Target, Syntaxin 17: MSEDEEKVKLRRLEPAIQKFIKIVIPTDLERLRKHQINIEKYQRCRIWDKLHEEHINAGRTVQQLRSNIREIEKLCLKVRKDDLVLLKRMIDPVKEEASAATAEFLQLHLESVEELKKQFNDEETLLQPPLTRSMTVGGLN

Starting minibinder: MSEEDLTEEERREDYMIGVLNIIQGLLLARHKLNAAIEELDRARDAVENGDESFVEGLEKVIELLEEIEKILKDVKEDVKKVIKKYREAQ

Modelled complex:
Amino acid sequence: MSEDEEKVKLRRLEPAIQKFIKIVIPTDLERLRKHQINIEKYQRCRIWDKLHEEHINAGRTVQQLRSNIREIEKLCLKVRKDDLVLLKRMIDPVKEEASAATAEFLQLHLESVEELKKQFNDEETLLQPPLTRSMTVGGLN
Amino acid sequence: MSEEDLTEEERREDYMIGVLNIIQGLLLARHKLNAAIEELDRARDAVENGDESFVEGLEKVIELLEEIEKILKDVKEDVKKVIKKYREAQ
Repeated sequence: MSEDEEKVKLRRLEPAIQKFIKIVIPTDLERLRKHQINIEKYQRCRIWDKLHEEHINAGRTVQQLRSNIREIEKLCLKVRKDDLVLLKRMIDPVKEEASAATAEFLQLHLESVEELKKQFNDEETLLQPPLTRSMTVGGLN
Repeated sequence: MSEEDLTEEERREDYMIGVLNIIQGLLLARHKLNAAIEELDRARDAVENGDESFVEGLEKVIELLEEIEKILKDVKEDVKKVIKKYREAQ
């Protein structure tokens, strides 16, 4: 009974759903892609403060992307049952793209953190050479 | 956020994003701490040689320490957020 309360034809909600599919979600995906490009750039250029900020902002973009997918799903709950097959066909591609983009970002983020561990460990070794105190060490052998 | 807003896989991904941000923040703080130690090594050499530039080195150490404090504050908050998200999902 409450499931069908206030349900509407897909035609009534289609403009809102299409705005998410054609504009809102693609904007989130483009923003995430730009974050990934910047992560690679800041990693290569060793701009560590900006790299960290970019990873945080990319995570926020993933949260926004999921929130927008959730909004589509809320609209779908308002659609009559006889339109659900068509609706699912409309939204599944963008949901799959969002899921794939999120997984790709997670892999990039993990790889970036592992590379930072390696890079910072190598720099730490170079900053403390065995000969750091050569004028005092000359008498230690 | 009380109903099926996120699947279990999406929750795991959220936890992972949070944890990776925390690790990266701690790595950055450690990197800055090592930089501060290097500045202090240079300052020690400058003092030994009577070079007054050691004061500028100490000022850089203060800046690094302030940056570290900000990072650690943010990391602590991020840890709390991940814990809260997990507990609210149980």

All structures and outcomes described here are computed predictions, plausible but unverified by measurement.

## Variant 1

The binder was modified through M1->Q, D14->K and N21->W, and its predicted affinity fell. Binder D14 had hydrogen-bonded to target Q63 and formed a salt bridge with target R66. Lysine lost both and sat near target R70, a likely source of repulsion. The tryptophan lay against target I56, G59 and R60 but gave up a hydrogen bond to target H109. The starting sequence remained the working design.

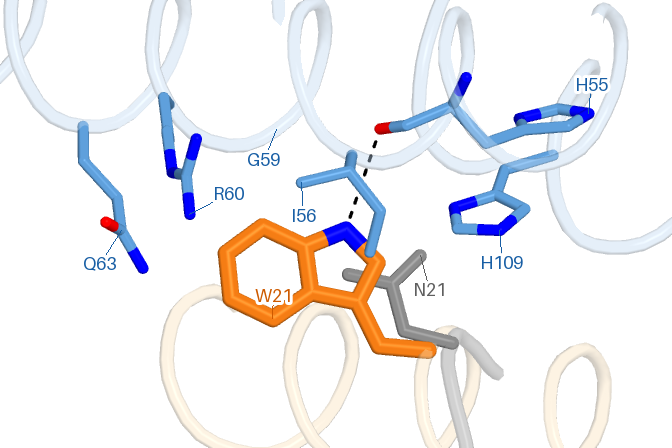
N21->W near target H55, I56, G59 and R60, with the old side chain gray, the new one orange and target residues blue. The close-ups each come from a single predicted structure, whose polar contacts are dashed; the description keeps to bonds found in a majority of the models.

## Variant 2

Upon E13->I and I17->F, the complex was predicted to form about as readily, and neither change was kept. Isoleucine traded a salt bridge with target R66 for packing against target R66 and T102. Phenylalanine met the same target residues as binder I17 (V62, F105 and L106), suggesting that this hydrophobic patch accepts either side chain.

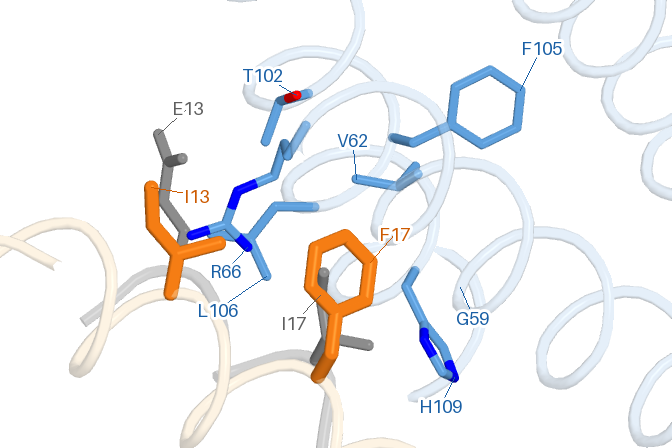
I17->F and E13->I beside target V62, R66, F105 and L106.

## Variant 3

The L20->G, I23->E variant looked like a better binder in the model. Glutamate kept the contact with target V113 and added a salt bridge to target K117, despite the nearby negative charge of target E114. Glycine gave up most of leucine's packing on target H109, L110 and V113. The new charge pair, the reduced bulk or both may have helped. This became the working design.

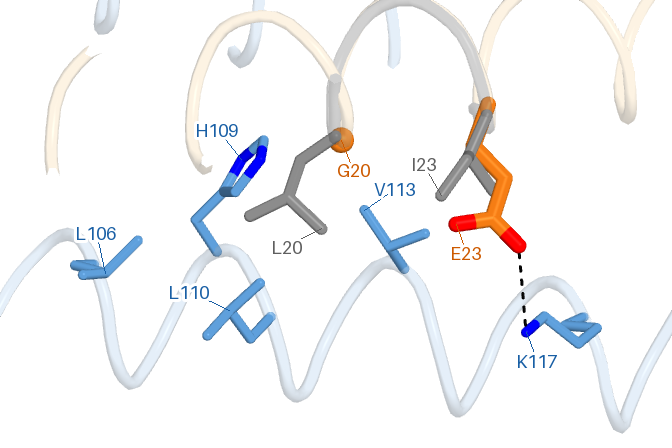
L20->G and I23->E facing target H109, V113 and K117.

## Variant 4

The G20->L, Q24->P, E38->L variant showed essentially unchanged predicted binding and was set aside. Proline, which tends to distort helices, removed hydrogen bonds to target H52 and H55, and the binder shifted on the target. The leucines at 20 and 38 packed against target L110 and L127 respectively, perhaps offsetting that loss.

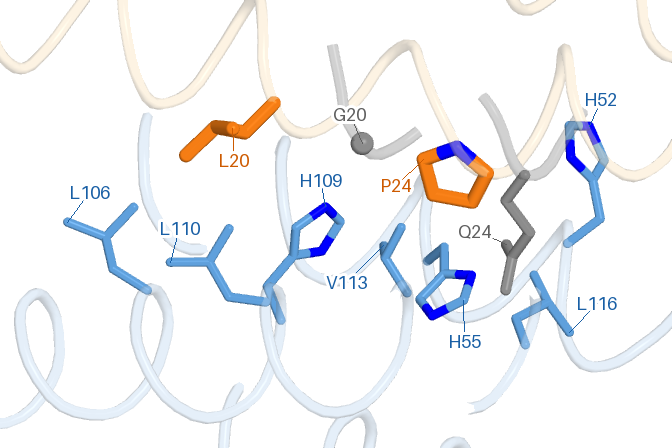
Q24->P and G20->L near target H52, H55, H109 and L110.

## Variant 5

With L6->F, G25->A and L27->I, predicted affinity fell sharply. Binder position 6 lost only glancing contacts, alanine grazed target H52 as glycine had, and isoleucine kept target K117 and F120 while adding L116. Elsewhere, contacts with target R66 and R70 thinned, but these modest differences did not explain so large a drop.

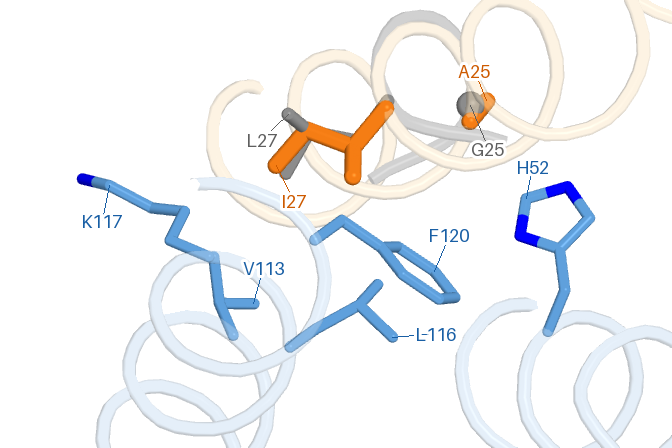
L27->I and G25->A beside target H52, L116, K117 and F120.

## Variant 6

Upon E10->Q, E13->N and K32->Y, the modelled complex formed far less readily. Each change removed a salt bridge: binder E10 and E13 had paired with target R66, and binder K32 with target D49. The neutral replacements offered only packing or, for tyrosine, a hydrogen bond. Losing these charge pairs together was the likely cost.

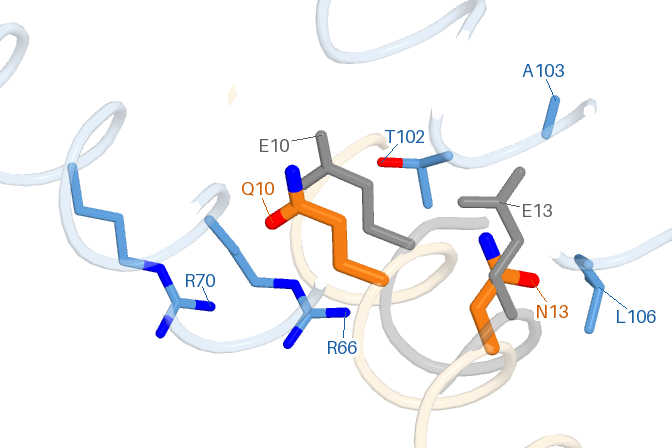
E13->N and E10->Q near target R66, R70 and L106.

## Variant 7

The I17->T, E23->K variant was predicted to be a worse binder than the working design. Threonine, smaller and more polar, met target H109 but no longer covered target V62 and F105. Lysine paired with target E114 while facing the like charge of target K117. Either the uncovered hydrophobic patch or the reversed charge could have been responsible.

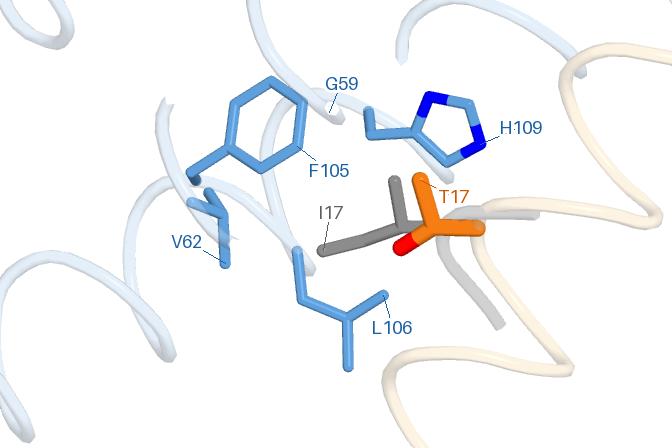
I17->T beside target V62, F105 and H109.

## Variant 8

The E10->M, I17->N, L27->W variant showed greatly reduced predicted binding. The binder settled in a different place: methionine lay on target Y42 and K50, asparagine bonded to target R31, and tryptophan met target K19, F20 and V24. Removing a salt bridge and a hydrophobic anchor while adding bulk at 27 may have made the original site unfavorable.

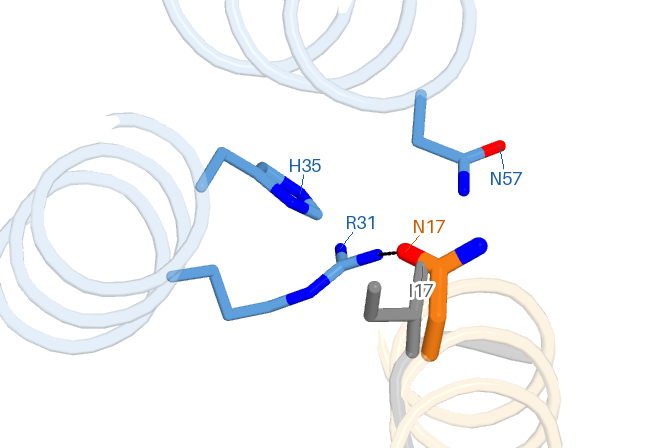
I17->N near target R31, H35 and N57, with the old binder laid onto the new pose.

## Variant 9

The binder was altered through E4->N, D5->E and E10->D, and its computed affinity held steady. Aspartate at 10 preserved the salt bridge to target R66, so the shorter acid apparently sufficed. In the binder's loop, position 4 still had no lasting contact, and position 5 let go of target R70. The changes were not kept.

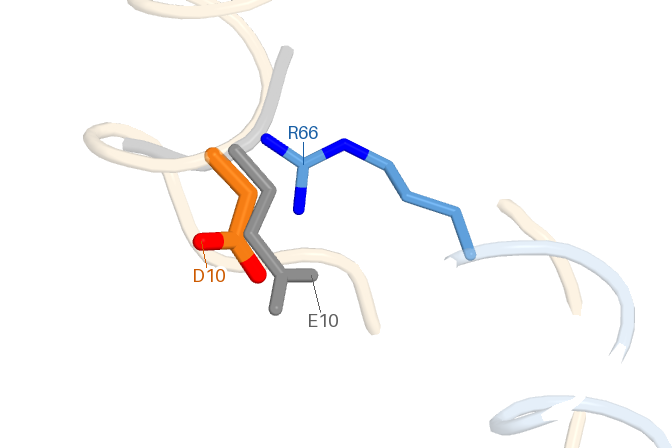
E10->D next to target R66.

## Variant 10

Upon E23->A, L28->F and R30->K, the complex was predicted to form less readily. Alanine lost the salt bridge to target K117. Lysine kept arginine's charge but not its bonds to target N121 and E124, touching target L140 instead. Phenylalanine extended the packing at 28 to target L116 and F120, which apparently did not make up for the losses.

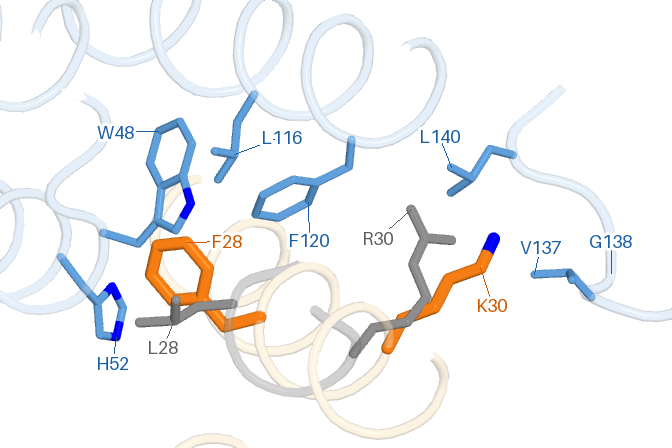
L28->F and R30->K among target W48, H52, F120 and L140.

## Variant 11

The E10->W, E23->W, H31->N variant looked like a weaker binder in the model. Both tryptophans replaced salt bridges with packing, at 10 against target R66, I69 and R70, and at 23 against target K117. Asparagine retained target F120 but lost histidine's contacts with target W48 and E123, suggesting that a ring fills this spot better.

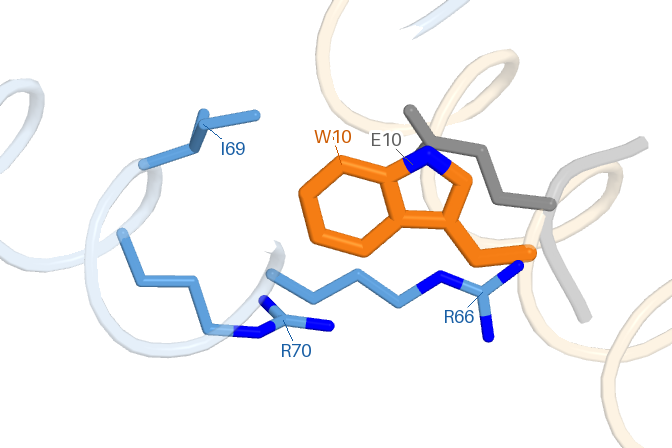
E10->W against target R66, I69 and R70.

## Variant 12

The G20->R, D78->N variant showed reduced predicted binding. Arginine packed against target H109 and L110 and hydrogen-bonded to the backbone of target L106, but binder E10 and D14 lost bonds to target R66 and Q63 respectively. Position 78 only brushed target I56 before and after, so bulk at 20 seemed the likelier cause.

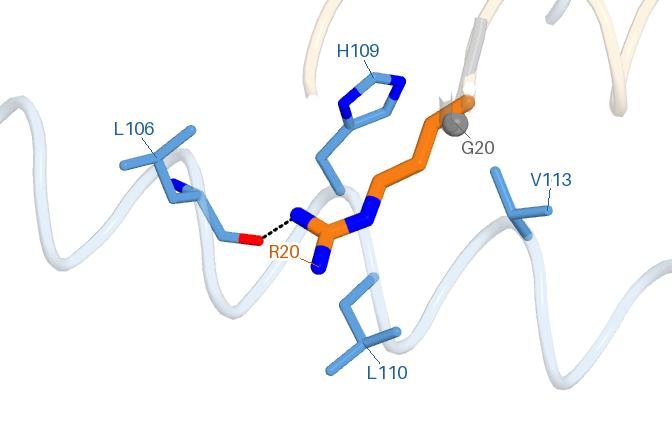
G20->R beside target L106, H109 and L110.

## Variant 13

With M1->N, E3->D and E10->W, predicted affinity stayed level, and the working design was retained. Binder positions 1 and 3 had no stable target contact in either form. Tryptophan again traded a salt bridge for packing along target R66, I69 and R70. Its tolerance here pointed to the changes at 23 or 31 as the cost in variant 11.

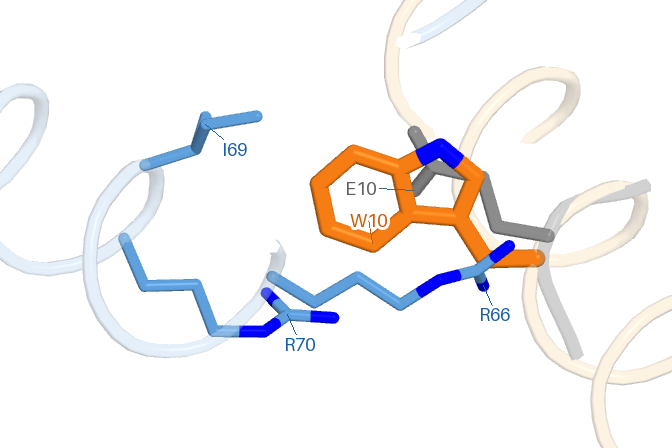
E10->W alongside target R66, I69 and R70.

## Variant 14

Upon M1->A and R30->L, the modelled complex formed much less readily. The binder could not be placed reliably, so its new contacts were unknown. Binder M1 had made no lasting contact, whereas R30 had hydrogen-bonded to target N121 and paired with target E124. Leucine can do neither, making it the more probable cause.

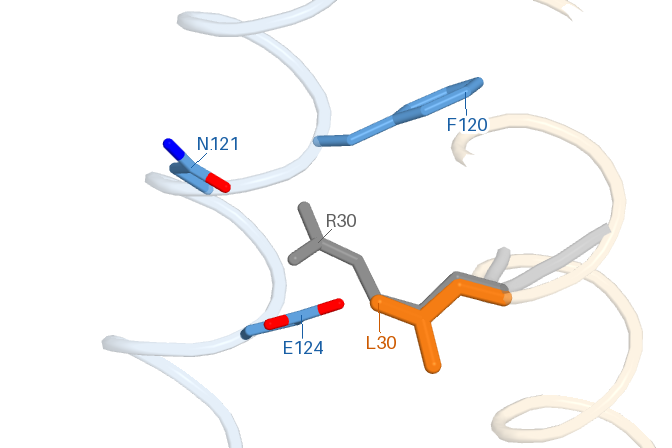
R30->L near target F120, N121 and E124, with the variant laid onto the earlier design's pose.

## Variant 15

The Q24->E, N34->F, I71->L variant was predicted to be a better binder than the working design, and replaced it. Glutamate stayed against target H52, H55 and L116. Phenylalanine exchanged a hydrogen bond to target E124 for packing across target E124, L127 and Q128, while leucine on the binder's second helix only skimmed target H52. The surface buried by the new ring plausibly helped, though no change was tested alone.

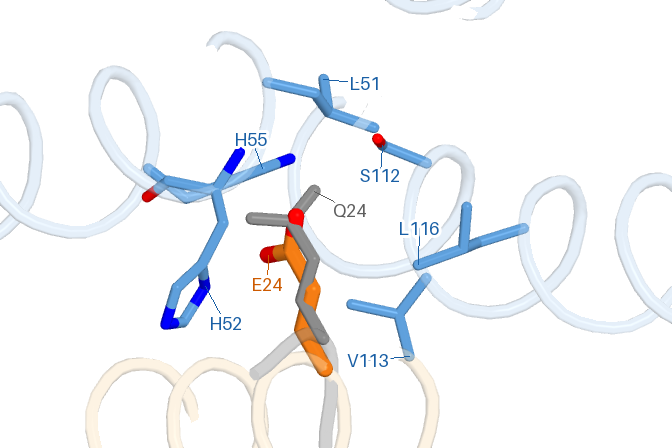
Q24->E among target H52, H55 and L116.

## Variant 16

The E4->K, A35->L, E38->L variant showed improved predicted binding, and all three changes were carried forward. Leucine at 38 packed against target L127, which glutamate had hardly reached, and leucine at 35 touched it lightly. The lysine found no stable partner. A hydrophobic cluster with binder F34 may explain the gain, since E38->L had brought no net benefit in the different setting of variant 4.

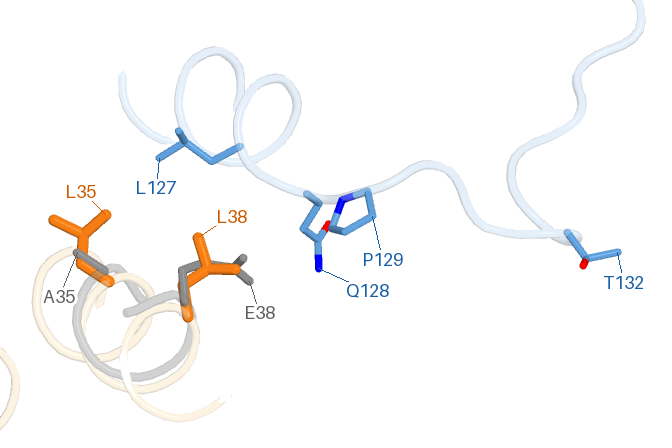
E38->L and A35->L near target L127 and Q128.

## Variant 17

The binder was modified through E10->Q and H31->F, and its expected affinity held steady, so neither change was adopted. Glutamine lost salt bridges to target R66 and R70 but still lay against the former. Phenylalanine reproduced histidine's packing on target W48, F120, E123 and E124 without its hydrogen bond, suggesting that ring shape mattered more than polarity.

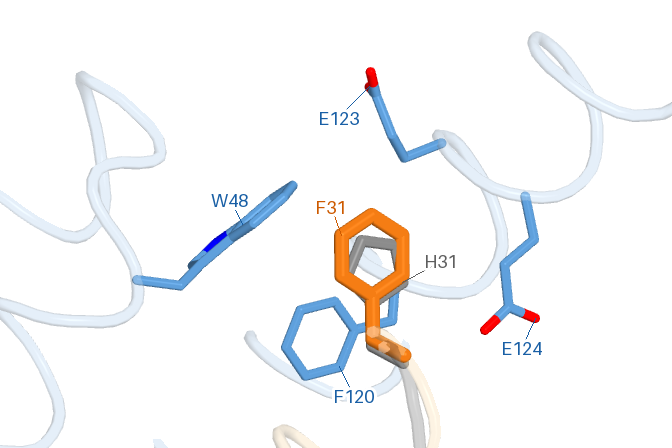
H31->F among target W48, F120, E123 and E124.

## Variant 18

Upon D14->E, G20->A and E24->H, the complex was predicted to form less readily. The longer acid at 14 kept the salt bridge to target R66 but lost the hydrogen bond to target Q63. Alanine pressed on target H109, and histidine added contacts with target L51 and V113. The extra bulk may have disturbed how the helix sat.

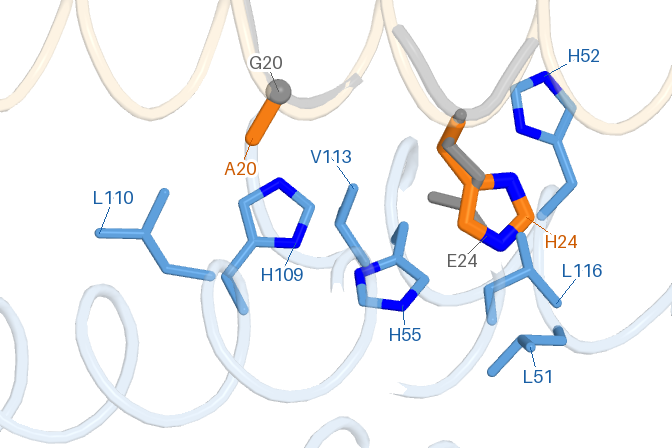
E24->H and G20->A near target L51, H52, H109 and V113.

## Variant 19

The G20->Q, E24->V, K85->A variant looked like a poorer binder in the model. Glutamine hydrogen-bonded to target H109, but valine lost contact with target H55, and alanine dropped lysine's hydrogen bond to target Q63. As in variant 12, filling position 20 coincided with binder E10 and D14 losing bonds to target R66 and Q63, hinting at a shared cause.

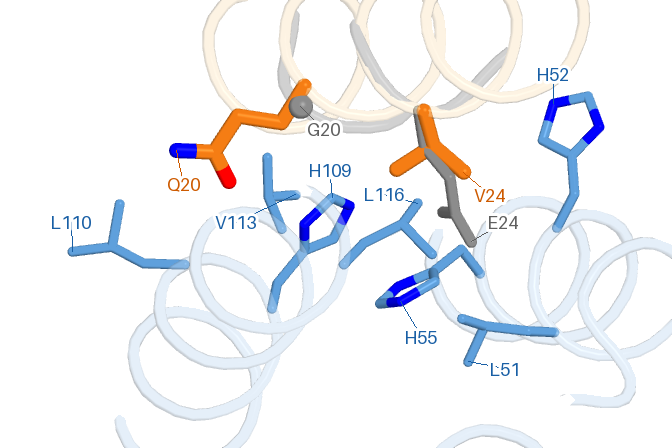
E24->V and G20->Q near target H52, H55, H109 and L116.

## Final design

The best design was variant 16, predicted to bind far better than the start. It carried E4->K, L20->G, I23->E, Q24->E, N34->F, A35->L, E38->L and I71->L.

Final sequence: MSEKDLTEEERREDYMIGVGNIEEGLLLARHKLFLAILELDRARDAVENGDESFVEGLEKVIELLEEIEKLLKDVKEDVKKVIKKYREAQ

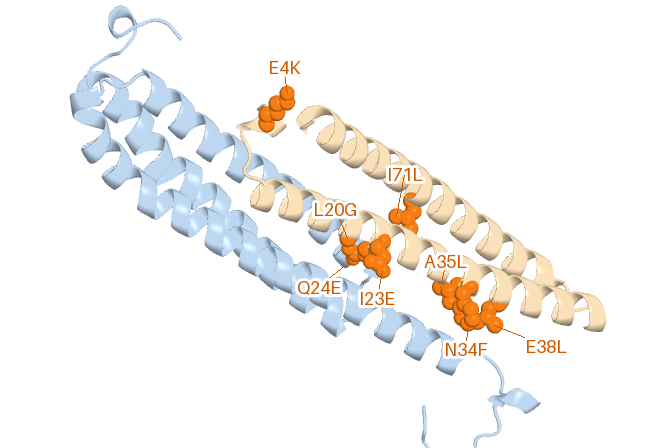
The final complex, with the target pale blue, the binder pale orange and side chains that differ from the start as orange spheres.

The predictions favored an interface carried by the binder's first helix, although changes came in groups and individual roles remain inferences. At one end, acids at binder 10, 13 and 14 suited target R66, with position 10 readily replaceable. Along the middle, the models favored a hydrophobic residue at 17 for target V62 and F105, glycine at 20, glutamate at 23 for target K117, and glutamate or glutamine at 24 for target H52 and H55. Farther along, they favored leucines at 27 and 28 and a ring at 31 around target W48 and F120, arginine at 30, lysine at 32 for target D49, and hydrophobic side chains at 34, 35 and 38 around target L127.

The predictions argued against removing several salt bridges at once, placing a positive charge at 14, making 17 polar, or replacing binder E23 or R30. Restoring a side chain at 20 never accompanied a predicted gain, even when it added contacts.